Substitutions in a minibinder against a Collinsella HPr domain-containing protein

The target was an HPr domain-containing protein from Collinsella.

Target sequence: MITISHVILSPQGLHARPIAQLCRCALDHASAIAVATRGNEADARDMVALMGLDARAGDELIITVEGPDEEPCAAAVRELCATAL

Starting binder sequence: SYYRRRILAIVDSLESADDLERVERRLKRLLAEVEREAAQGNERARRMARVVRIILRALRQVKEYAKYVSPGEFKKLKSGFKDFVRELLAEDED

Computed backbone of the complex, before any changes:
Amino acid sequence: MITISHVILSPQGLHARPIAQLCRCALDHASAIAVATRGNEADARDMVALMGLDARAGDELIITVEGPDEEPCAAAVRELCATAL
Amino acid sequence: SYYRRRILAIVDSLESADDLERVERRLKRLLAEVEREAAQGNERARRMARVVRIILRALRQVKEYAKYVSPGEFKKLKSGFKDFVRELLAEDED
């Protein structure tokens, strides 16, 4: 299990673009991706749940990646966080 | 662009929760068409099939949440879903 901590820098927060990127990443890998902030958690394959987090600039995301391909999956998540969040 | 325009036309036709089954049916038919092209070795079709499968998964989640929301809340859910589809299609084009 790999845990990533990322503070959102994007002024738009967790909006449609990073949500689409997370969902694509989650569906392209065998690993499970969970995104948590402010005491709530969403499966990254669930677009509606990610929207419901209502994560904004300054919020800390705790992202857990666990599965057979967790290393390349976590690398993709880190890249996504660095470029879109 | 042909598949992108068809996908957008189907998704834009979603107005109320009553439309969800029809929109899903149309997207499933489009997916079958794209998958036949992908099976013939068309790499663009293979990538598009993956996008349509993501859209269908998201639509299923919209259908589930639609059971518990008011028409006003559905309007927001619908708008979020449409924006999600547009972002997926824009990213895949690049």

All structures and binding changes described here were computed predictions, and none was measured in the lab.

The first design carried Q61Y. In binder helix 3, Q61 had hydrogen-bonded to the backbone of target R45 and M47 and rested against D46. With this substitution, binding was predicted to be poorer, and the starting binder remained the incumbent. The variant could not be placed reliably, but a bulky ring probably could not reproduce the amide's backbone bonds.

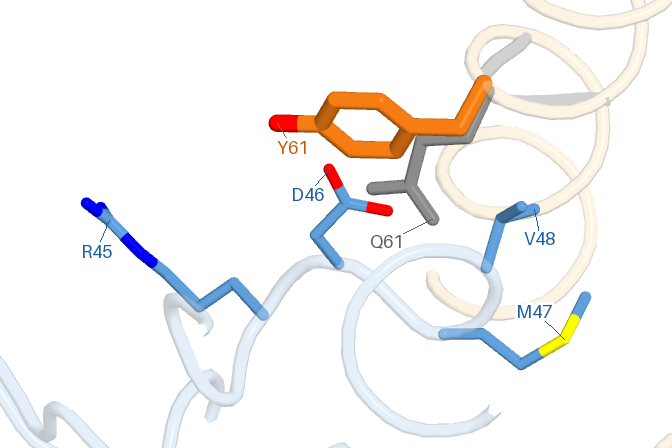
Q61Y laid onto the earlier pose near target R45, D46 and M47, with the old side chain gray, the new one orange and target residues blue. Dashes in these pictures mark polar contacts in a single prediction; some don't hold up in repeat predictions, and the text doesn't count them.

The next design combined V62T/D92F. Binder V62, in helix 3, had grazed target M47 and V48, while D92, in helix 4, had formed a salt bridge with target R24. This binder was a weaker predicted hit than the incumbent. Its bound position was uncertain, and the cost could not be assigned to either substitution.

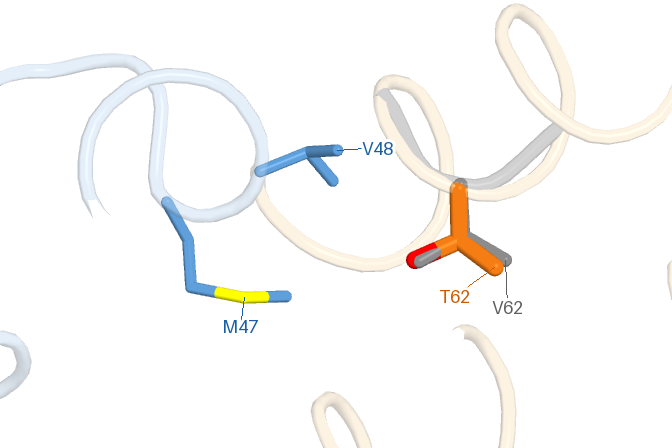
V62T laid onto the earlier pose, beside target M47 and V48.

E91R reversed the charge of a helix 4 glutamate that had paired with target R24. The modelled complex held together less tightly than the incumbent's. No dependable geometry emerged, though repulsion between the new arginine and target R24 was a plausible cause.

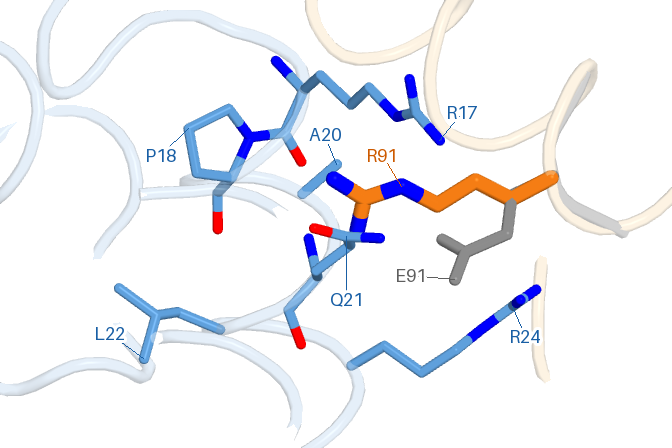
E91R overlaid on the earlier pose, near target R17, Q21 and R24.

E91L replaced the same salt-bridging glutamate with a hydrophobic side chain. Incorporating it was predicted to boost affinity greatly, and this design became the incumbent. L91 packed against target A20, Q21 and R24, while binder D92 also lost its salt bridge to R24. Covering the nonpolar parts of this target helix seemed to be worth more than pairing with its charge.

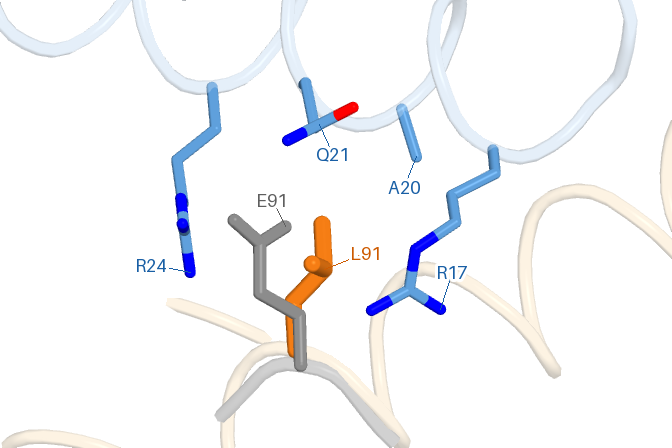
E91L with target R17, A20, Q21 and R24.

D83E/E87I altered helix 4, where D83 had brushed target A16, and E87 had lain against target A16 and R17, forming a salt bridge with the arginine. Interaction with the target was computed to be disfavored. E83 packed against A16 and I87 against target R17 and A20, but the salt bridge was gone. Its loss may have outweighed the new packing, although neither substitution was tested alone.

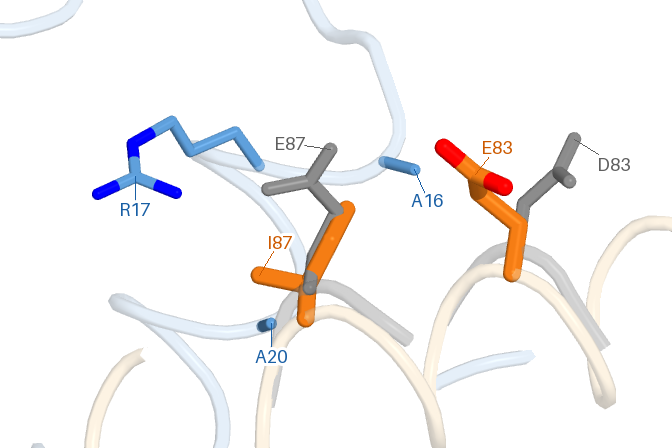
D83E/E87I with target A16, R17 and A20.

I54V shortened a helix 3 side chain that had leaned on target L27. In the prediction, it strongly disfavored complex formation. The variant had no well-defined placement, but such sensitivity to a single carbon suggested that isoleucine's reach toward L27 mattered.

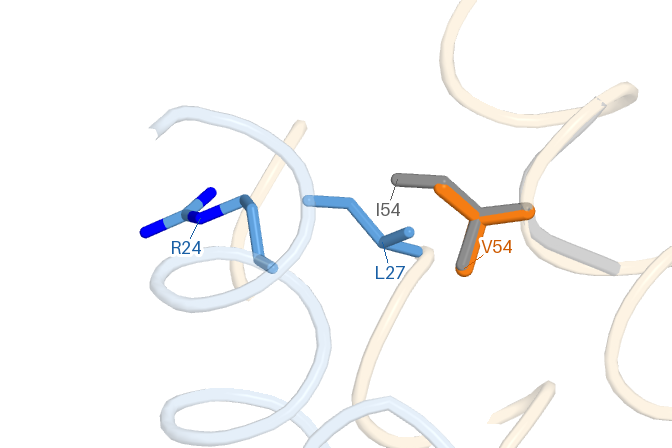
I54V laid onto the earlier pose, beside target R24 and L27.

R57K/D83L changed binder R57, which had rested on target L27 from helix 3, and D83, at the fringe of target A16. With both substitutions made, predicted binding was comparable, and the incumbent stayed. K57 only skimmed target L27 and R45, whereas L83 settled against A16. A small loss and a small gain may have cancelled, or neither mattered much.

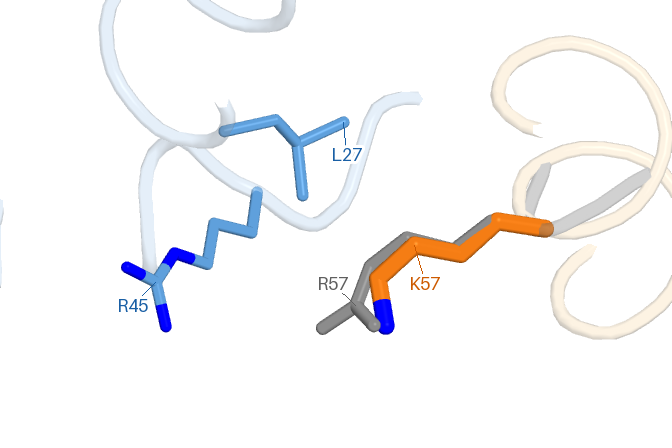
R57K with target L27 and R45.

L77T put a small polar residue in helix 4 where leucine had contacted target V48. The resulting binder was a far weaker predicted hit than the incumbent. Its contacts could not be determined, but threonine was probably too short and polar to cover the valine.

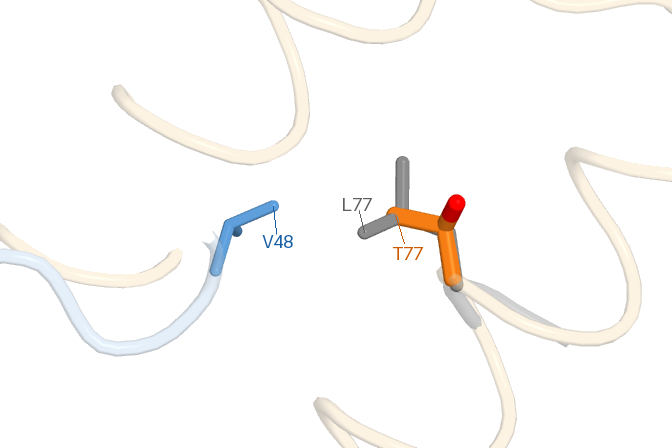
L77T overlaid on the earlier pose, next to target V48.

R57F/L91Y introduced aromatic rings where binder R57 had met target L27 and binder L91 had covered target A20, Q21 and R24. The partners were predicted to bind less tightly than in the incumbent complex. F57 lay against target R45 instead, and Y91 kept Q21 and R24 but left A20. Binder D92 regained its salt bridge with R24, while binder A58 lost contact with target M47. Either ring might have disturbed the close nonpolar fit.

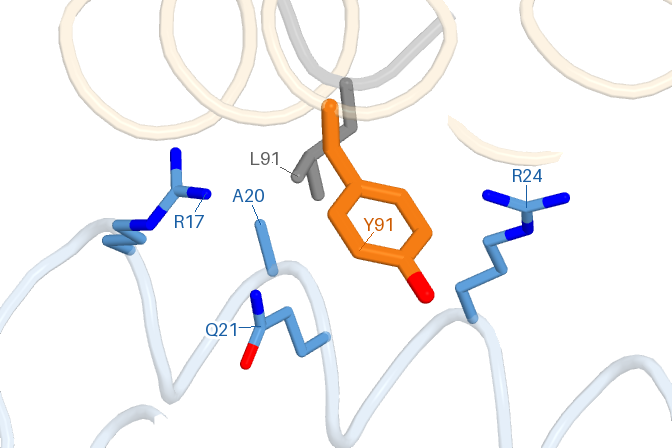
L91Y with target R17, A20, Q21 and R24.

A58Q/Q61N changed neighboring turns of helix 3. A58 had touched target M47, and Q61 had bonded to the backbone of target R45 and M47 while contacting D46. Incorporating the pair was expected to raise affinity, and it joined E91L in the incumbent. Q58 took over the backbone hydrogen bonds and packed against M47, while N61 hydrogen-bonded to D46. This division of roles plausibly explained the joint gain, even though binder R57 now sat near the like charge of target R45.

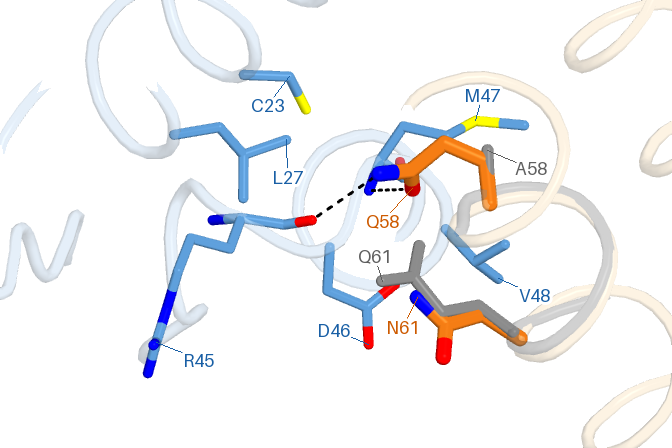
A58Q/Q61N with target C23, R45, D46 and M47.

E87R reversed the charge of the binder glutamate that had contacted target A16 and paired with R17. Under this variant, the modelled interaction was heavily disfavored. No trustworthy arrangement was found, but exchanging a salt bridge for repulsion from R17 was a likely reason.

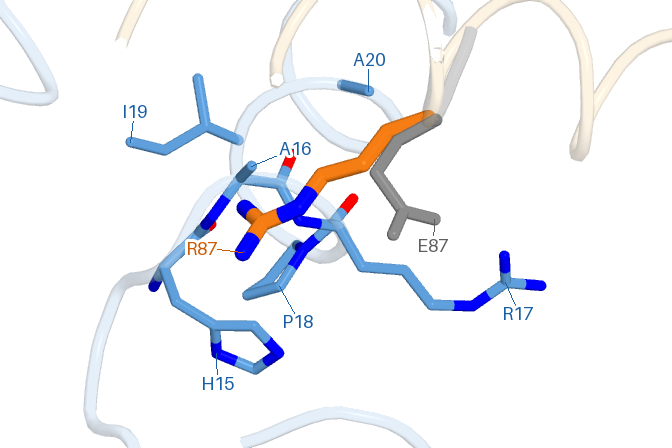
E87R laid onto the earlier pose, near target A16, R17 and A20.

L77I exchanged the binder leucine on target V48 for its isomer. It left predicted complex formation essentially unaffected and was not carried forward. I77 still covered V48, and a hydrogen bond from binder Y65 to target D46, present in the starting design, reappeared. Taken with L77T, this suggested that hydrophobic bulk mattered more here than branching.

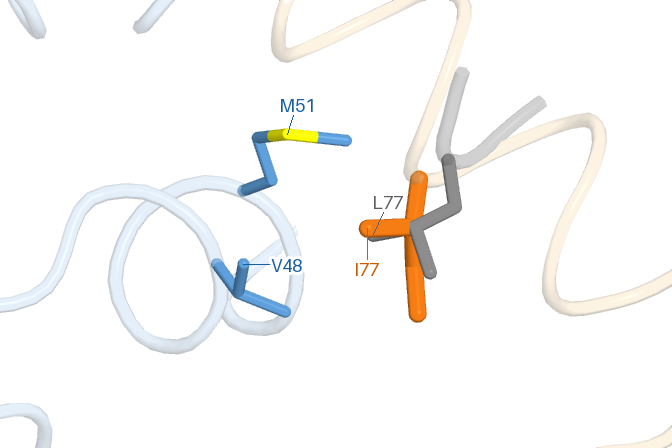
L77I with target V48 and M51.

F81H replaced a helix 4 phenylalanine that had packed against target M47. With histidine there, binding was predicted to be much poorer. The bound structure was unresolved, though a smaller, polar ring would be expected to suit the greasy methionine less well.

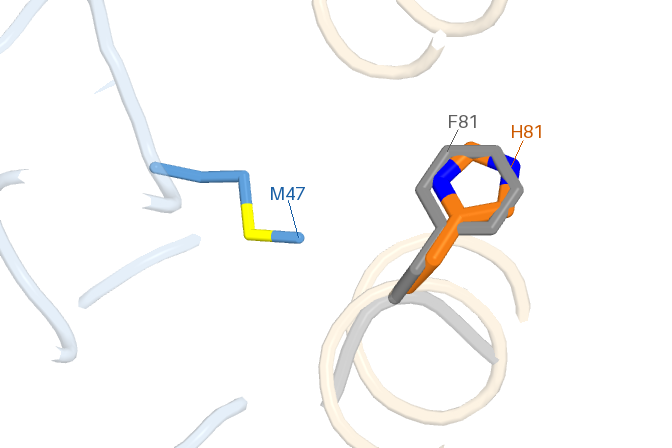
F81H overlaid on the earlier pose, beside target M47.

In R57H/F84V, the outgoing binder R57 had touched target L27 and sat close to target R45, and binder F84 had spanned target I19, A20, C23 and M47. This binder was a stronger predicted hit and became the incumbent. H57 kept L27 and hydrogen-bonded to the R45 backbone, while V84 contacted target A16, I19, A20 and M47. Binder I54, Q58 and L88 picked up packing with target R24, C23 and A20, respectively, although binder N61 lost its hydrogen bond to target D46. Less repulsion and less bulk may have let the helices seat more closely, but the two contributions were not separated.

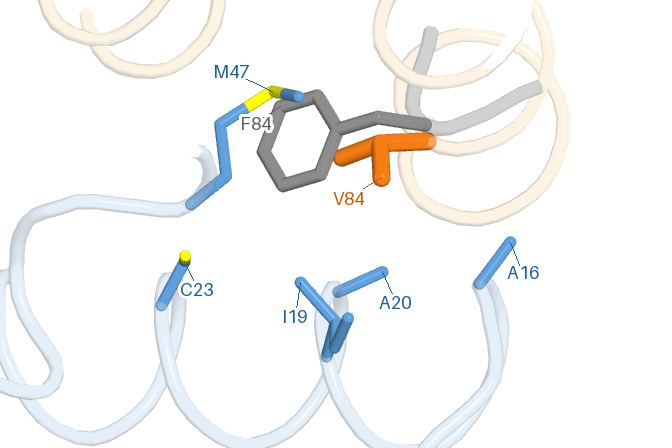
F84V with target A16, I19, A20, C23 and M47.

Y65V/F81I removed two binder rings. Y65, in helix 3, had hydrogen-bonded to target D46 and covered V48, and F81 had rested on target M47. The computed complex was far less tightly bound than the incumbent's. V65 still touched V48 and I81 still touched M47, but the D46 bond was gone and binder Q58 left target C23. The missing hydroxyl, the reduced aromatic surface or both could have been responsible.

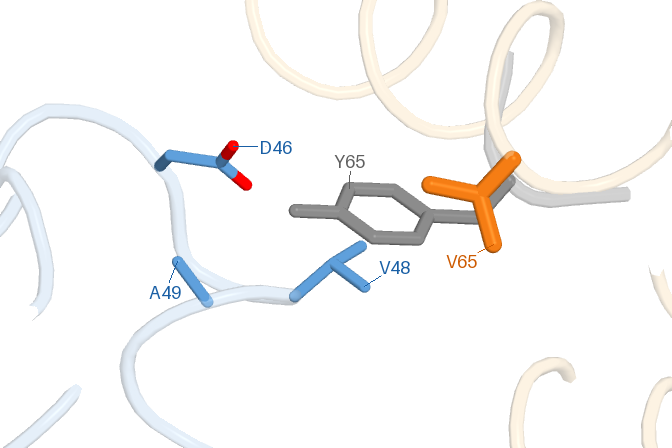
Y65V with target D46, V48 and A49.

G80A/E87R added a methyl group at helix 4 G80, which had scarcely reached target M47 and M51, and again replaced the glutamate paired with target R17. Incorporating both was predicted to reduce affinity sharply. The variant had no credible docked position. E87R alone had been similarly costly in an earlier incumbent, so little could be inferred about alanine at binder position 80.

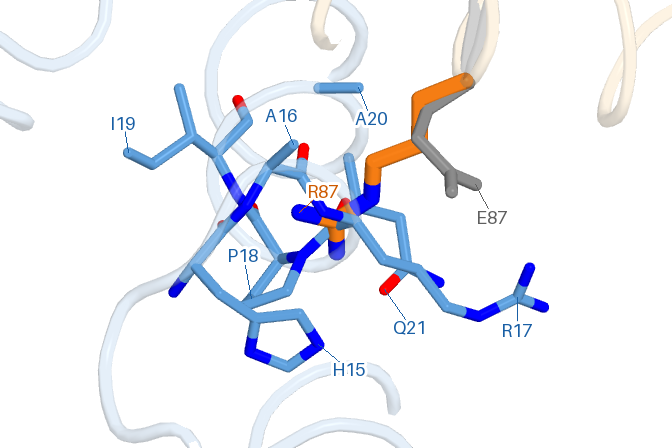
E87R overlaid on the earlier pose, with target A16, R17, A20 and Q21.

V62I/F81I changed binder V62, in glancing contact with target V48, and F81, the partner of target M47. Interaction was strongly disfavored in the prediction. I62 remained marginal, and I81 contacted V48 instead of M47. Binder I54 lost target R24, and binder H57 lost both target L27 and its bond to the R45 backbone. Every design that replaced F81 had fared much worse, which pointed to a need for the phenyl ring, although F81I was never tested alone.

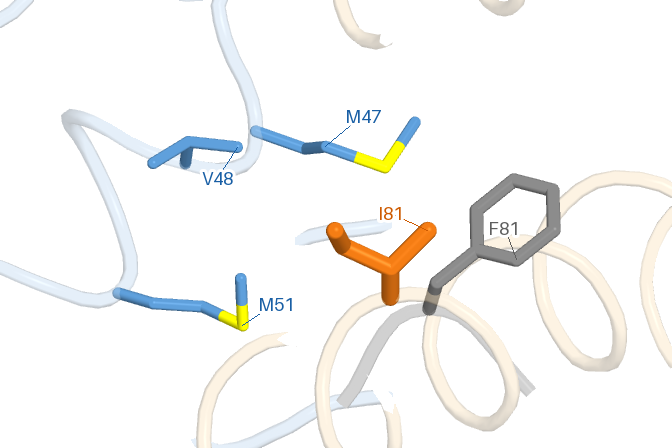
F81I with target M47, V48 and M51.

The best design overall was R57H/A58Q/Q61N/F84V/E91L. It was predicted to bind far better than the starting binder, with a confidently modelled interface.

Final binder sequence: SYYRRRILAIVDSLESADDLERVERRLKRLLAEVEREAAQGNERARRMARVVRIILHQLRNVKEYAKYVSPGEFKKLKSGFKDVVRELLALDED

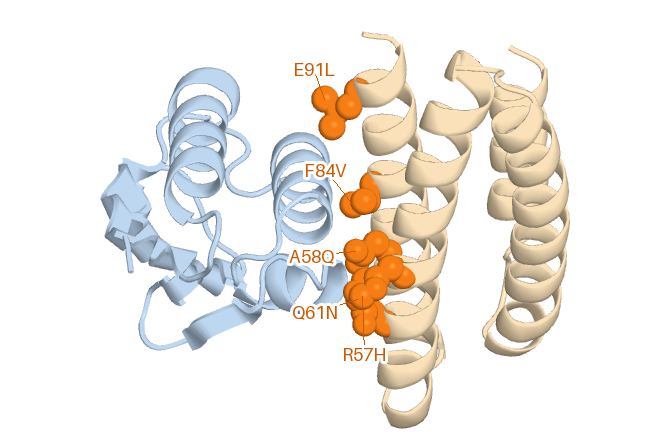
The whole final complex, with the target pale blue, the binder pale orange and side chains that differ from the start as orange spheres.

Taken together, the predictions favored a largely hydrophobic face on binder helices 3 and 4. It called for isoleucine at 54 against target L27, leucine or isoleucine at 77 against target V48, phenylalanine at 81 against target M47, and leucine at 91 across target A20, Q21 and R24. Compact valine at binder position 84 was favored in combination with histidine at 57.

The preferred polar contacts ran from binder H57 and Q58 to the target backbone around R45, with Q58 introduced alongside N61, and from binder Y65 to target D46 and binder E87 to target R17. The salt bridge from binder R50 to target D28 and the packing of binder L88 on target A20 were present but untested. The predictions argued against arginine at binder positions 87 and 91, which faced target arginines, against smaller or more polar side chains at 54, 77 and 81, and against placing large aromatic rings at 57 and 91 together.